The target is a winged helix-turn-helix transcriptional regulator.

Target sequence: MINKILSCVEKWSELSERQKEILRLLKENPRITRAKLSEKLGINPSAVQKHLEKLKAIGLIKRIGPAKGGYWKVLEDEN

Starting minibinder sequence: SKRRSKRLKRRQRRRLKRLIRILIKIARRMLKAKSKKEEKRIEEKEINKLIKSPKIRKLVKEVFNVSDSKVRENLRDMLFLVKANLQ

Backbone model:
Amino acid sequence: MINKILSCVEKWSELSERQKEILRLLKENPRITRAKLSEKLGINPSAVQKHLEKLKAIGLIKRIGPAKGGYWKVLEDEN
Amino acid sequence: SKRRSKRLKRRQRRRLKRLIRILIKIARRMLKAKSKKEEKRIEEKEINKLIKSPKIRKLVKEVFNVSDSKVRENLRDMLFLVKANLQ
């Protein structure tokens, strides 16, 4: 258990400030679009997509529902 | 060279484990809370205690490479991750 948590925290510590900001924005608005994230962060949508894919790959977010009309879930309540 | 896997030194990893053990205890109390309001109160109270420790502030700044003004945010993030992993 503690080793798994340590691994998650270590992965978190490797994230940029921008990636951490993305997580907070997803928690506030799980349906926020890549275009809106791009606007708020001042980076292009493809860079946003790369950040989202990395966050998903390390298990910090997951996609719920379809690409259109779905939402991002930040790990809380379900894991 | 192992740049990403060597970002944390052994001493920092050991100290981080100690902080995680503290956060686990806090998270378990939050999960036992009878309401979301009580859960939020526990979180804020415990985060305020942790921030007062120069040792914890220094650890968070070093591990996450952030300024002192970002310590509270990163402690909240860490507690969220710990709580999620207990469920």
């Amino acid at each position: 258990m503690i080793n798994k948590i340590l691994s998650c925290v270590e992965k978190w510590s490797e994230l940029s400030e921008r990636q951490k900001e993305i997580l907070r924005l997803l928690k506030e608005n799980p349906r926020i679009t890549r275009a809106k994230l791009s606007e708020k962060l001042g980076i292009n949508p493809s860079a946003v997509q790369k950040h989202l894919e990395k966050l998903k790959a390390i298990g910090l977010i997951k996609r719920i529902g379809p690409a259109k009309g779905g939402y991002w879930k930040v790990l809380e309540d379900e894991n | 060279s192992k740049r990403r896997s060597k970002r944390l030194k052994r001493r920092q990893r050991r100290r981080l484990k100690r902080l995680i053990r503290i956060l686990i205890k806090i998270a378990r109390r939050m999960l036992k809370a009878k309401s979301k309001k009580e859960e939020k109160r526990i979180e804020e109270k415990e985060i305020n205690k942790l921030i007062k420790s120069p040792k914890i502030r220094k650890l968070v700044k070093e591990v996450f490479n952030v300024s002192d003004s970002k310590v509270r945010e990163n402690l909240r993030d860490m507690l969220f991750l710990v709580k999620a992993n207990l469920q």

All complexes described here are computer models, and the binding outcomes are predicted from them rather than measured.

Trial 1 changes R to K at position 4 of the binder, in a loop where the arginine only grazes target E14. Predicted binding is essentially unchanged, and the starting design is retained. The lysine makes no lasting contact with the target, so exchanging one positive side chain for another probably matters little this far from the center of the interface.

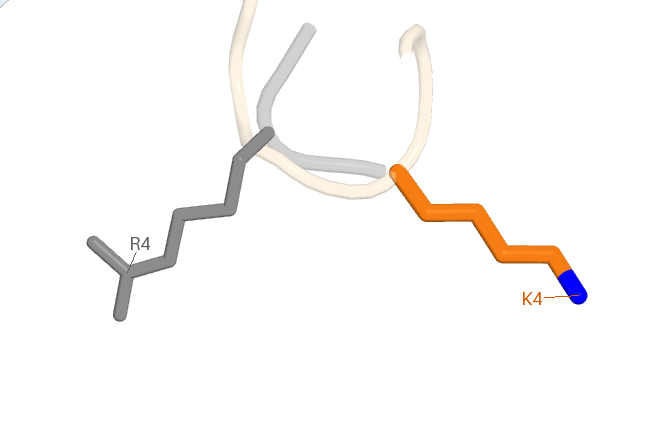
R to K at position 4, with the old binder laid onto the new pose, the old side chain gray and the new one orange; target residues, blue in close-ups, are too distant to appear here. Here and below, any dashes link polar atoms that lie close in one sampled model; the text follows the consensus of the predictions, so the two can differ.

Trial 2 changes E to N at position 73, in binder helix 4, where the glutamate lies against target R24 and forms a salt bridge with it. The variant is predicted to bind more tightly and becomes the best design so far. The shorter, neutral asparagine gives up the salt bridge and only brushes R24, so the contacts do not explain the gain.

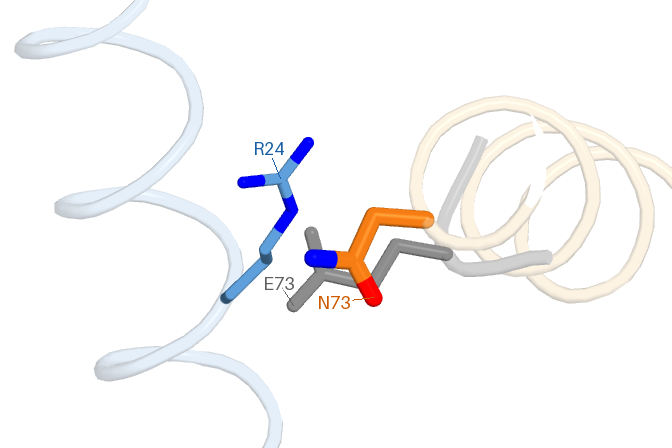
E to N at position 73, shown with target R24.

In trial 3, the substitution is N to Y at position 74, also in helix 4, replacing a side chain that hydrogen bonds to target K20. This design comes out ahead in the prediction, and Y74 is carried forward with N73. The tyrosine rests against target W12, E17 and K20 and hydrogen bonds to E17. Nearby, binder K70 gains a salt bridge with target E17, binder D77 meets target R24, and binder M78 meets target W12. Binder D77 loses a hydrogen bond to W12, and binder F80 loses contact with target L75. The likely advantage is that tyrosine suits a mixed surface, offering a ring to the tryptophan and a hydroxyl to the glutamate.

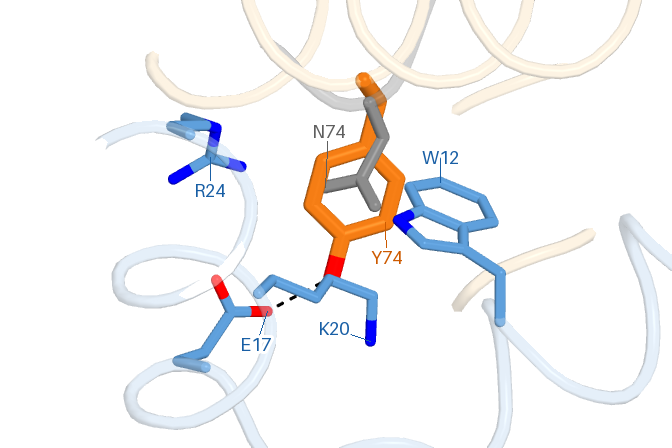
N to Y at position 74, shown with target W12, E17, K20 and R24.

Trial 4 changes F to I at position 64, in helix 3, where the phenylalanine sits against target W12 and S13. The calculation disfavors the substitution, and F64 stays. Isoleucine reaches the same two residues, but a smaller, branched side chain may cover them less well than a flat aromatic ring.

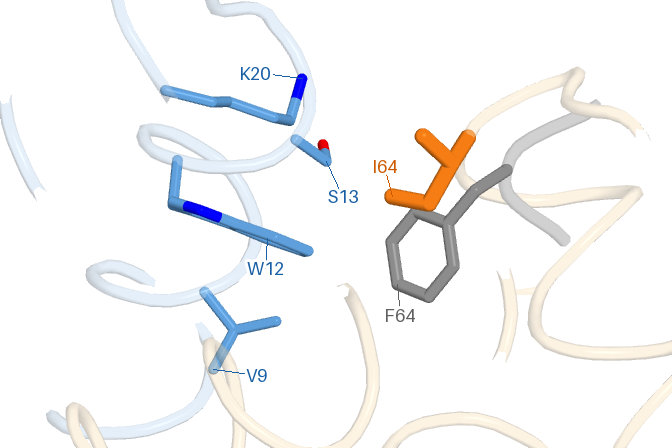
F to I at position 64, shown with target V9, W12, S13 and K20.

Trial 5 changes V to Y at position 63, a helix 3 site with no persistent target contact. The result is a poorer predicted binder than the best design so far and is set aside. The tyrosine forms a hydrogen bond to target E10, while binder L16 loses contact with target V9. One new polar contact may not repay the disturbance to nonpolar packing.

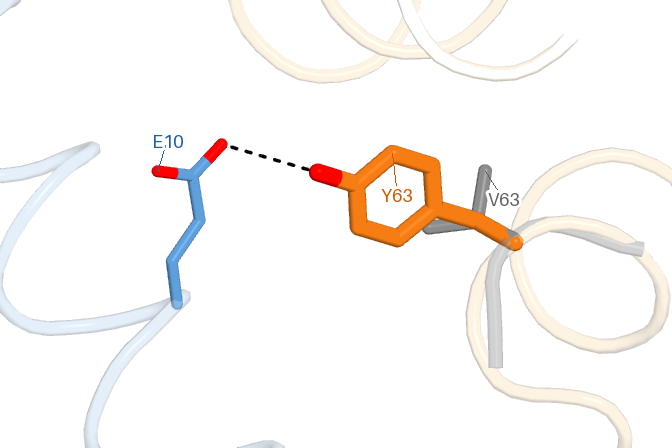
V to Y at position 63, shown with target E10.

Trial 6 combines I to V at position 20, in helix 1, with F to I at position 80, in helix 4. Binder I20 touches target I2, I5, L6 and V9, and binder F80 touches target K27 and V74. The pair is predicted to bind far more weakly, and neither substitution is kept. The valine reaches only I2 and I5, and the new isoleucine only K27, although binder R13 and N85 gain contacts with target E10 and C8, respectively. Both smaller side chains give up hydrophobic contact, which plausibly explains the loss, but their shares cannot be separated.

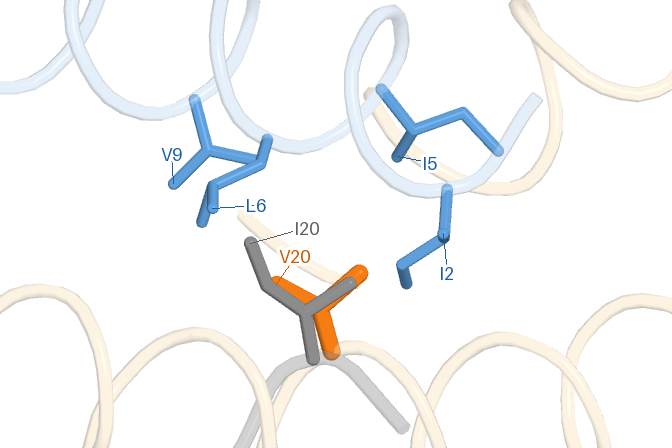
I to V at position 20, shown with target I2, I5, L6 and V9.

Trial 7 changes N to V at position 85, near the end of helix 4, where the asparagine contacts target I5 and E76. The variant comes out about level with the best design so far, which remains in place. Valine lies against target K4 and I5, apparently trading one modest contact for another.

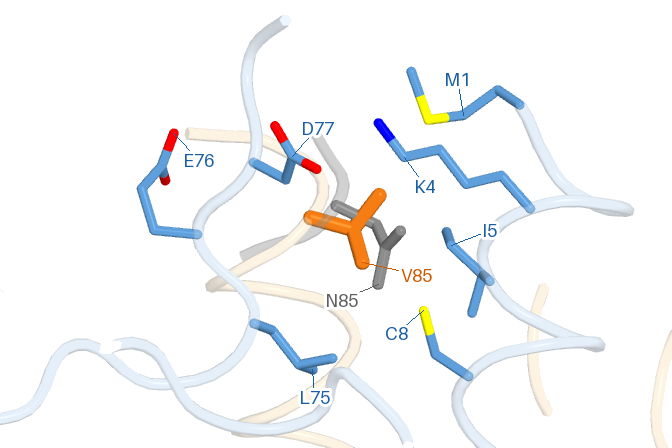
N to V at position 85, with nearby target residues including K4, I5, C8 and E76.

Trial 8 makes two substitutions in helix 4, K to E at position 70 and Y to I at position 74. The lysine forms a salt bridge with target E17, and the tyrosine contacts target W12, E17 and K20. This variant falls far behind in the prediction and is dropped. Binder E70 has no stable partner on the target, and I74 touches only W12. Binder D77 also loses its packing against target R24, and binder L81 against W12. Removing both partners of E17 while bringing a like charge near it is a likely cause, though this trial alone cannot apportion the effect.

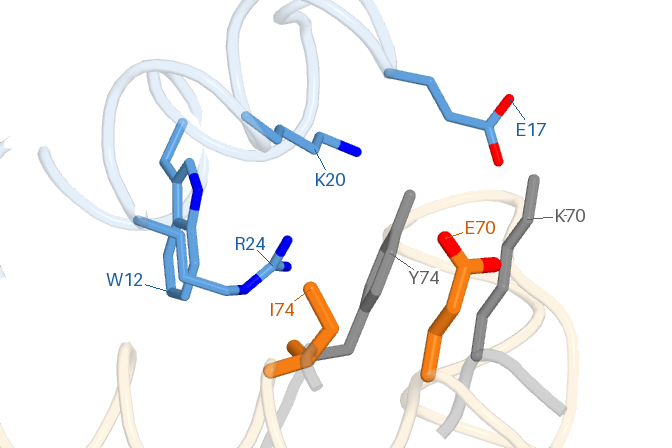
K to E at position 70 and Y to I at position 74, shown with target W12, E17, K20 and R24.

Trial 9 pairs I to V at position 24, in helix 1, with F to E at position 80. Beforehand, binder I24 rests on target I5, and binder F80 on target K27 and V74. The calculation strongly disfavors the pair, so both original residues stay. The valine only skims target M1, I2 and I5, and the glutamate scarcely reaches K27 despite their opposite charges. Binder R13 gains packing against target E10, but binder K70 loses it against target E17, as do binder N73 and D77 against target R24. Reduced hydrophobic bulk at either substituted site, or both, may loosen the interface.

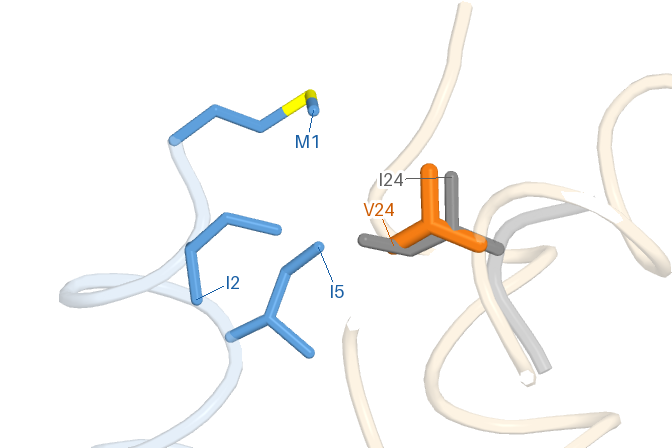
I to V at position 24, shown with target M1, I2 and I5.

Trial 10 changes N to D at position 85, replacing the amide that touches target I5 and E76. The design is predicted to bind more weakly and is not kept. Aspartate retains only the I5 contact. Since the two side chains are similar in size, repulsion from the target's acidic E76 and D77 is a reasonable explanation.

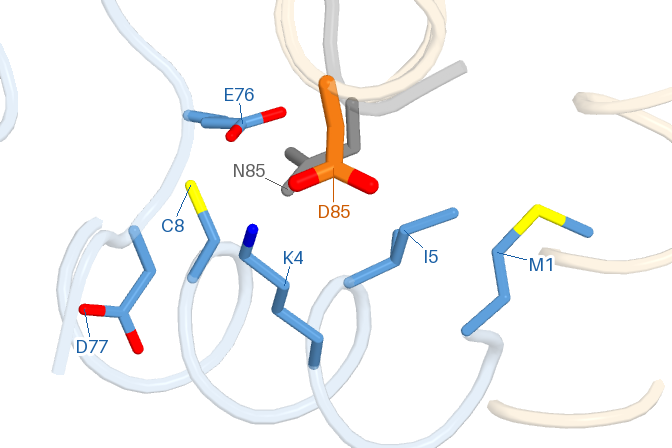
N to D at position 85, with nearby target residues including I5, E76 and D77.

In trial 11, the substitution is K to R at position 70, where the lysine lies against target E17 in a salt bridge. The prediction hardly distinguishes the two designs, and K70 is retained. Arginine preserves both the packing and the salt bridge, suggesting that either positive side chain serves here.

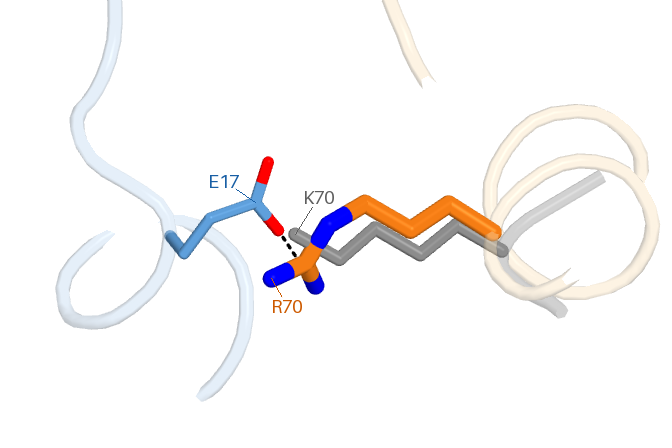
K to R at position 70, shown with target E17.

Trial 12 changes D to I at position 77 of the binder, in helix 4. The aspartate contacts target W12 and R24 and forms a salt bridge with the latter. The variant comes out behind the best design so far and is discarded. The binder shifts on the target, leaving the isoleucine against target W12 and E76. Binder R13, I24 and F80 gain contacts with target E10, I2 and L75, respectively, but binder K70 parts from target E17 and binder N73 from target R24. The charge pair with R24 may help hold helix 4 in register.

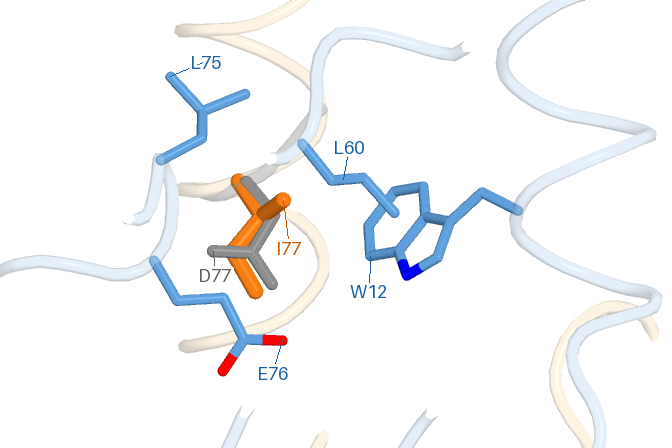
D to I at position 77, with the old binder laid onto the new pose and target W12, L60, L75 and E76 drawn.

Trial 13 changes Y to I at position 74 on its own, replacing the residue that spans target W12, E17 and K20 and hydrogen bonds to E17. This is a much poorer predicted binder, and Y74 stays. Isoleucine makes only glancing contact with W12. Binder K70 loses its salt bridge with E17 and binder N73 its contact with target R24, while binder L81 picks up target L60. This substitution is thus sufficient for a large predicted loss, probably because isoleucine lacks both the reach of the ring and its hydroxyl.

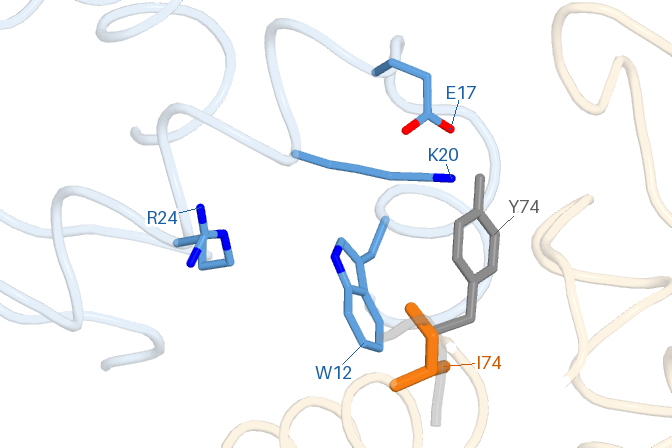
Y to I at position 74, shown with target W12, E17, K20 and R24.

Trial 14 changes V to F at position 66, in a binder loop where the valine lightly touches target E17. Predicted binding is weaker, so the valine is retained. The phenylalanine finds no consistent contact with the target, and so small a change in contacts leaves the cause unclear.

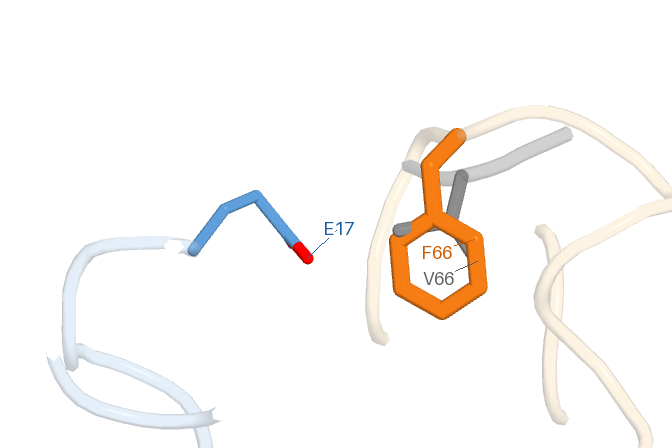
V to F at position 66, shown with target E17.

Trial 15 changes D to L at position 77, again replacing the binder aspartate that touches target W12 and pairs with target R24. The substitution is heavily disfavored by the calculation and is not carried forward. The model cannot place this binder reliably, so no new contacts can be described. Together with the isoleucine result, this suggests that a nonpolar side chain cannot stand in for the carboxylate facing R24.

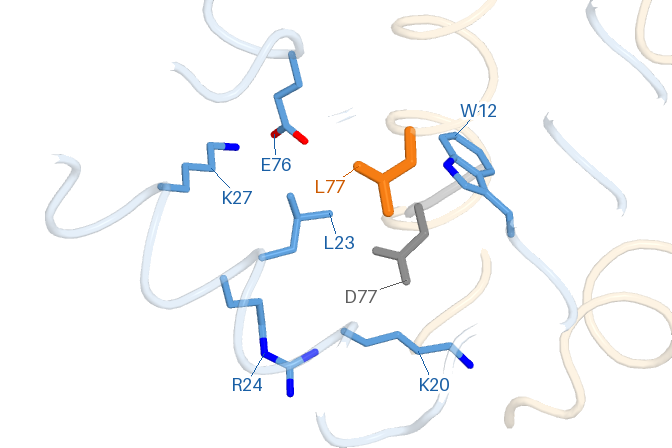
D to L at position 77, with target residues including W12, K20, R24 and K27.

Trial 16 combines Y to I at position 74 with A to K at position 84, both in helix 4. The tyrosine contacts target W12, E17 and K20, whereas the alanine just grazes target E76. The design is predicted to bind much more weakly and is set aside. Binder I74 keeps only W12, and binder K84 reaches target L75. Packing is also lost between binder K70 and target E17, and between binder N73 and D77 and target R24. Since I74 alone produces a large predicted loss, it probably accounts for this one, and little can be concluded about K84.

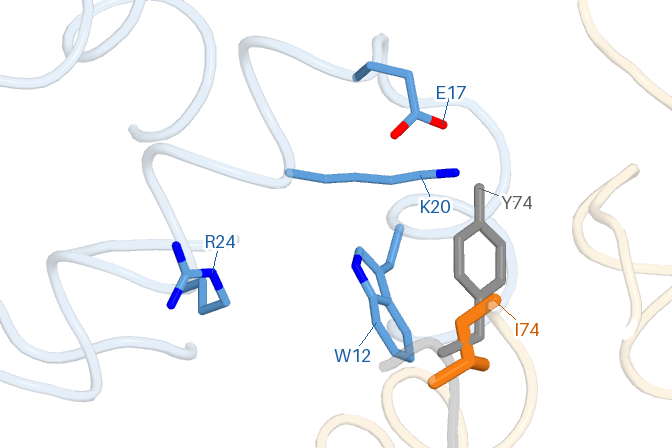
Y to I at position 74, shown with target W12, E17, K20 and R24.

Trial 17 combines A to K at position 84 with N to I at position 85. The alanine makes marginal contact with target E76, and the asparagine touches target I5 and E76. The variant is a better predicted binder and becomes the best design so far, carrying both substitutions forward. Binder K84 lies along target L75 and forms a salt bridge with target D77, while binder I85 settles against target K4, I5 and C8. The lysine appears to complement the target's acidic tail and the isoleucine to extend the hydrophobic contact, but neither is tested alone, so the credit belongs to the pair.

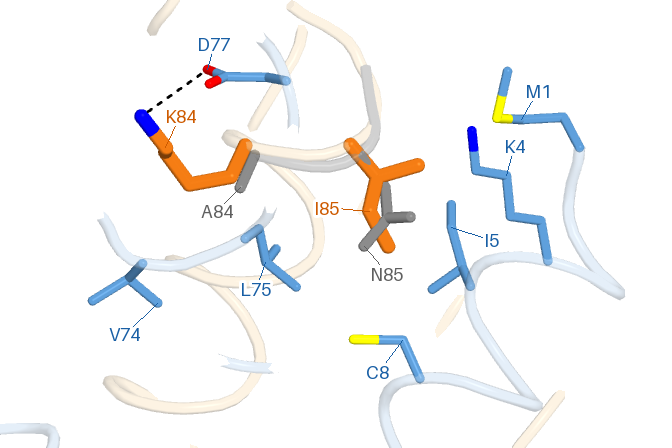
A to K at position 84 and N to I at position 85, with target residues including K4, I5, C8, L75 and D77.

Trial 18 combines R to M at position 7 with I to L at position 85. The arginine, in a binder loop, only brushes target E14, and the isoleucine contacts target K4, I5 and C8. Predicted binding stays about the same, and neither substitution is adopted. The methionine makes no sustained target contact, while the leucine touches target I5, C8 and L75. Position 7 may be dispensable and position 85 tolerant of either isomer, although opposing effects could also cancel.

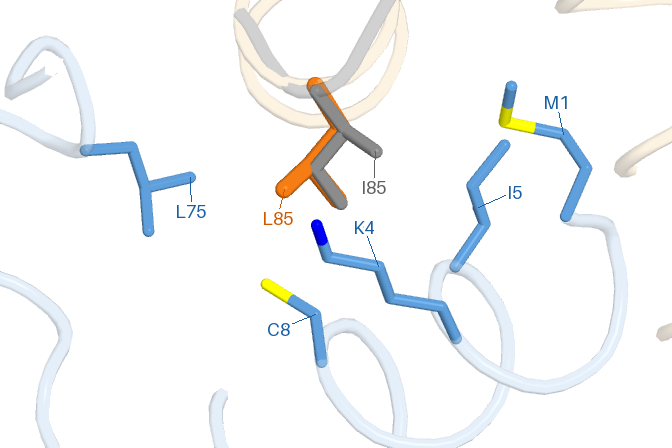
I to L at position 85, shown with target M1, K4, I5, C8 and L75.

The best design overall is that of trial 17, which carries E to N at position 73, N to Y at position 74, A to K at position 84 and N to I at position 85. It is predicted to bind far more tightly than the starting design, and its interface is modeled with confidence.

Final sequence: SKRRSKRLKRRQRRRLKRLIRILIKIARRMLKAKSKKEEKRIEEKEINKLIKSPKIRKLVKEVFNVSDSKVRNYLRDMLFLVKKILQ

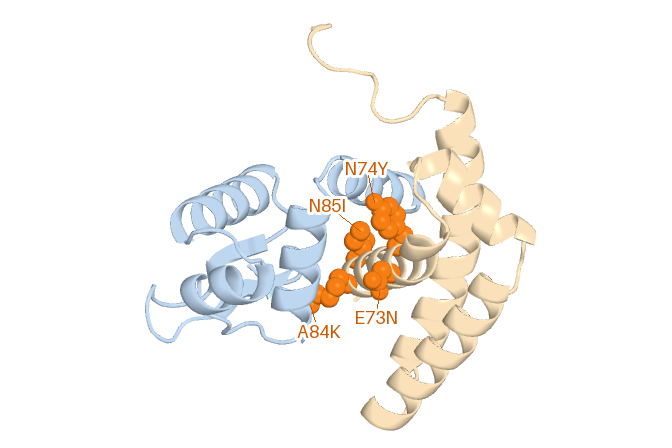
The whole final complex, with the target pale blue, the binder pale orange and the side chains that differ from the start as orange spheres.

The predictions favor a binder that covers the nonpolar stretch of the target from I2 to W12 with sizable hydrophobic side chains. Binder L16, I20 and I24 together cover target I2, I5, L6 and V9, with binder V82 also on I5, while binder F64, M78 and L81 gather around target W12. The clearest single preferences are for tyrosine at binder position 74, spanning target W12, E17 and K20, and aspartate at binder position 77, paired with target R24. Phenylalanine is favored over isoleucine at position 64, and asparagine over glutamate at 73, while either lysine or arginine at 70 suits target E17. Toward the end of helix 4, binder F80 covers target K27 and V74, and the calculation favors lysine at 84, facing target D77, together with isoleucine or perhaps leucine at 85.

The predictions disfavor isoleucine at binder position 74, isoleucine or leucine at 77, aspartate at 85, and the aromatic replacements tried at the peripheral positions 63 and 66. They also strongly disfavor shortening binder I20 or I24 while replacing F80, although those substitutions are assessed only in pairs.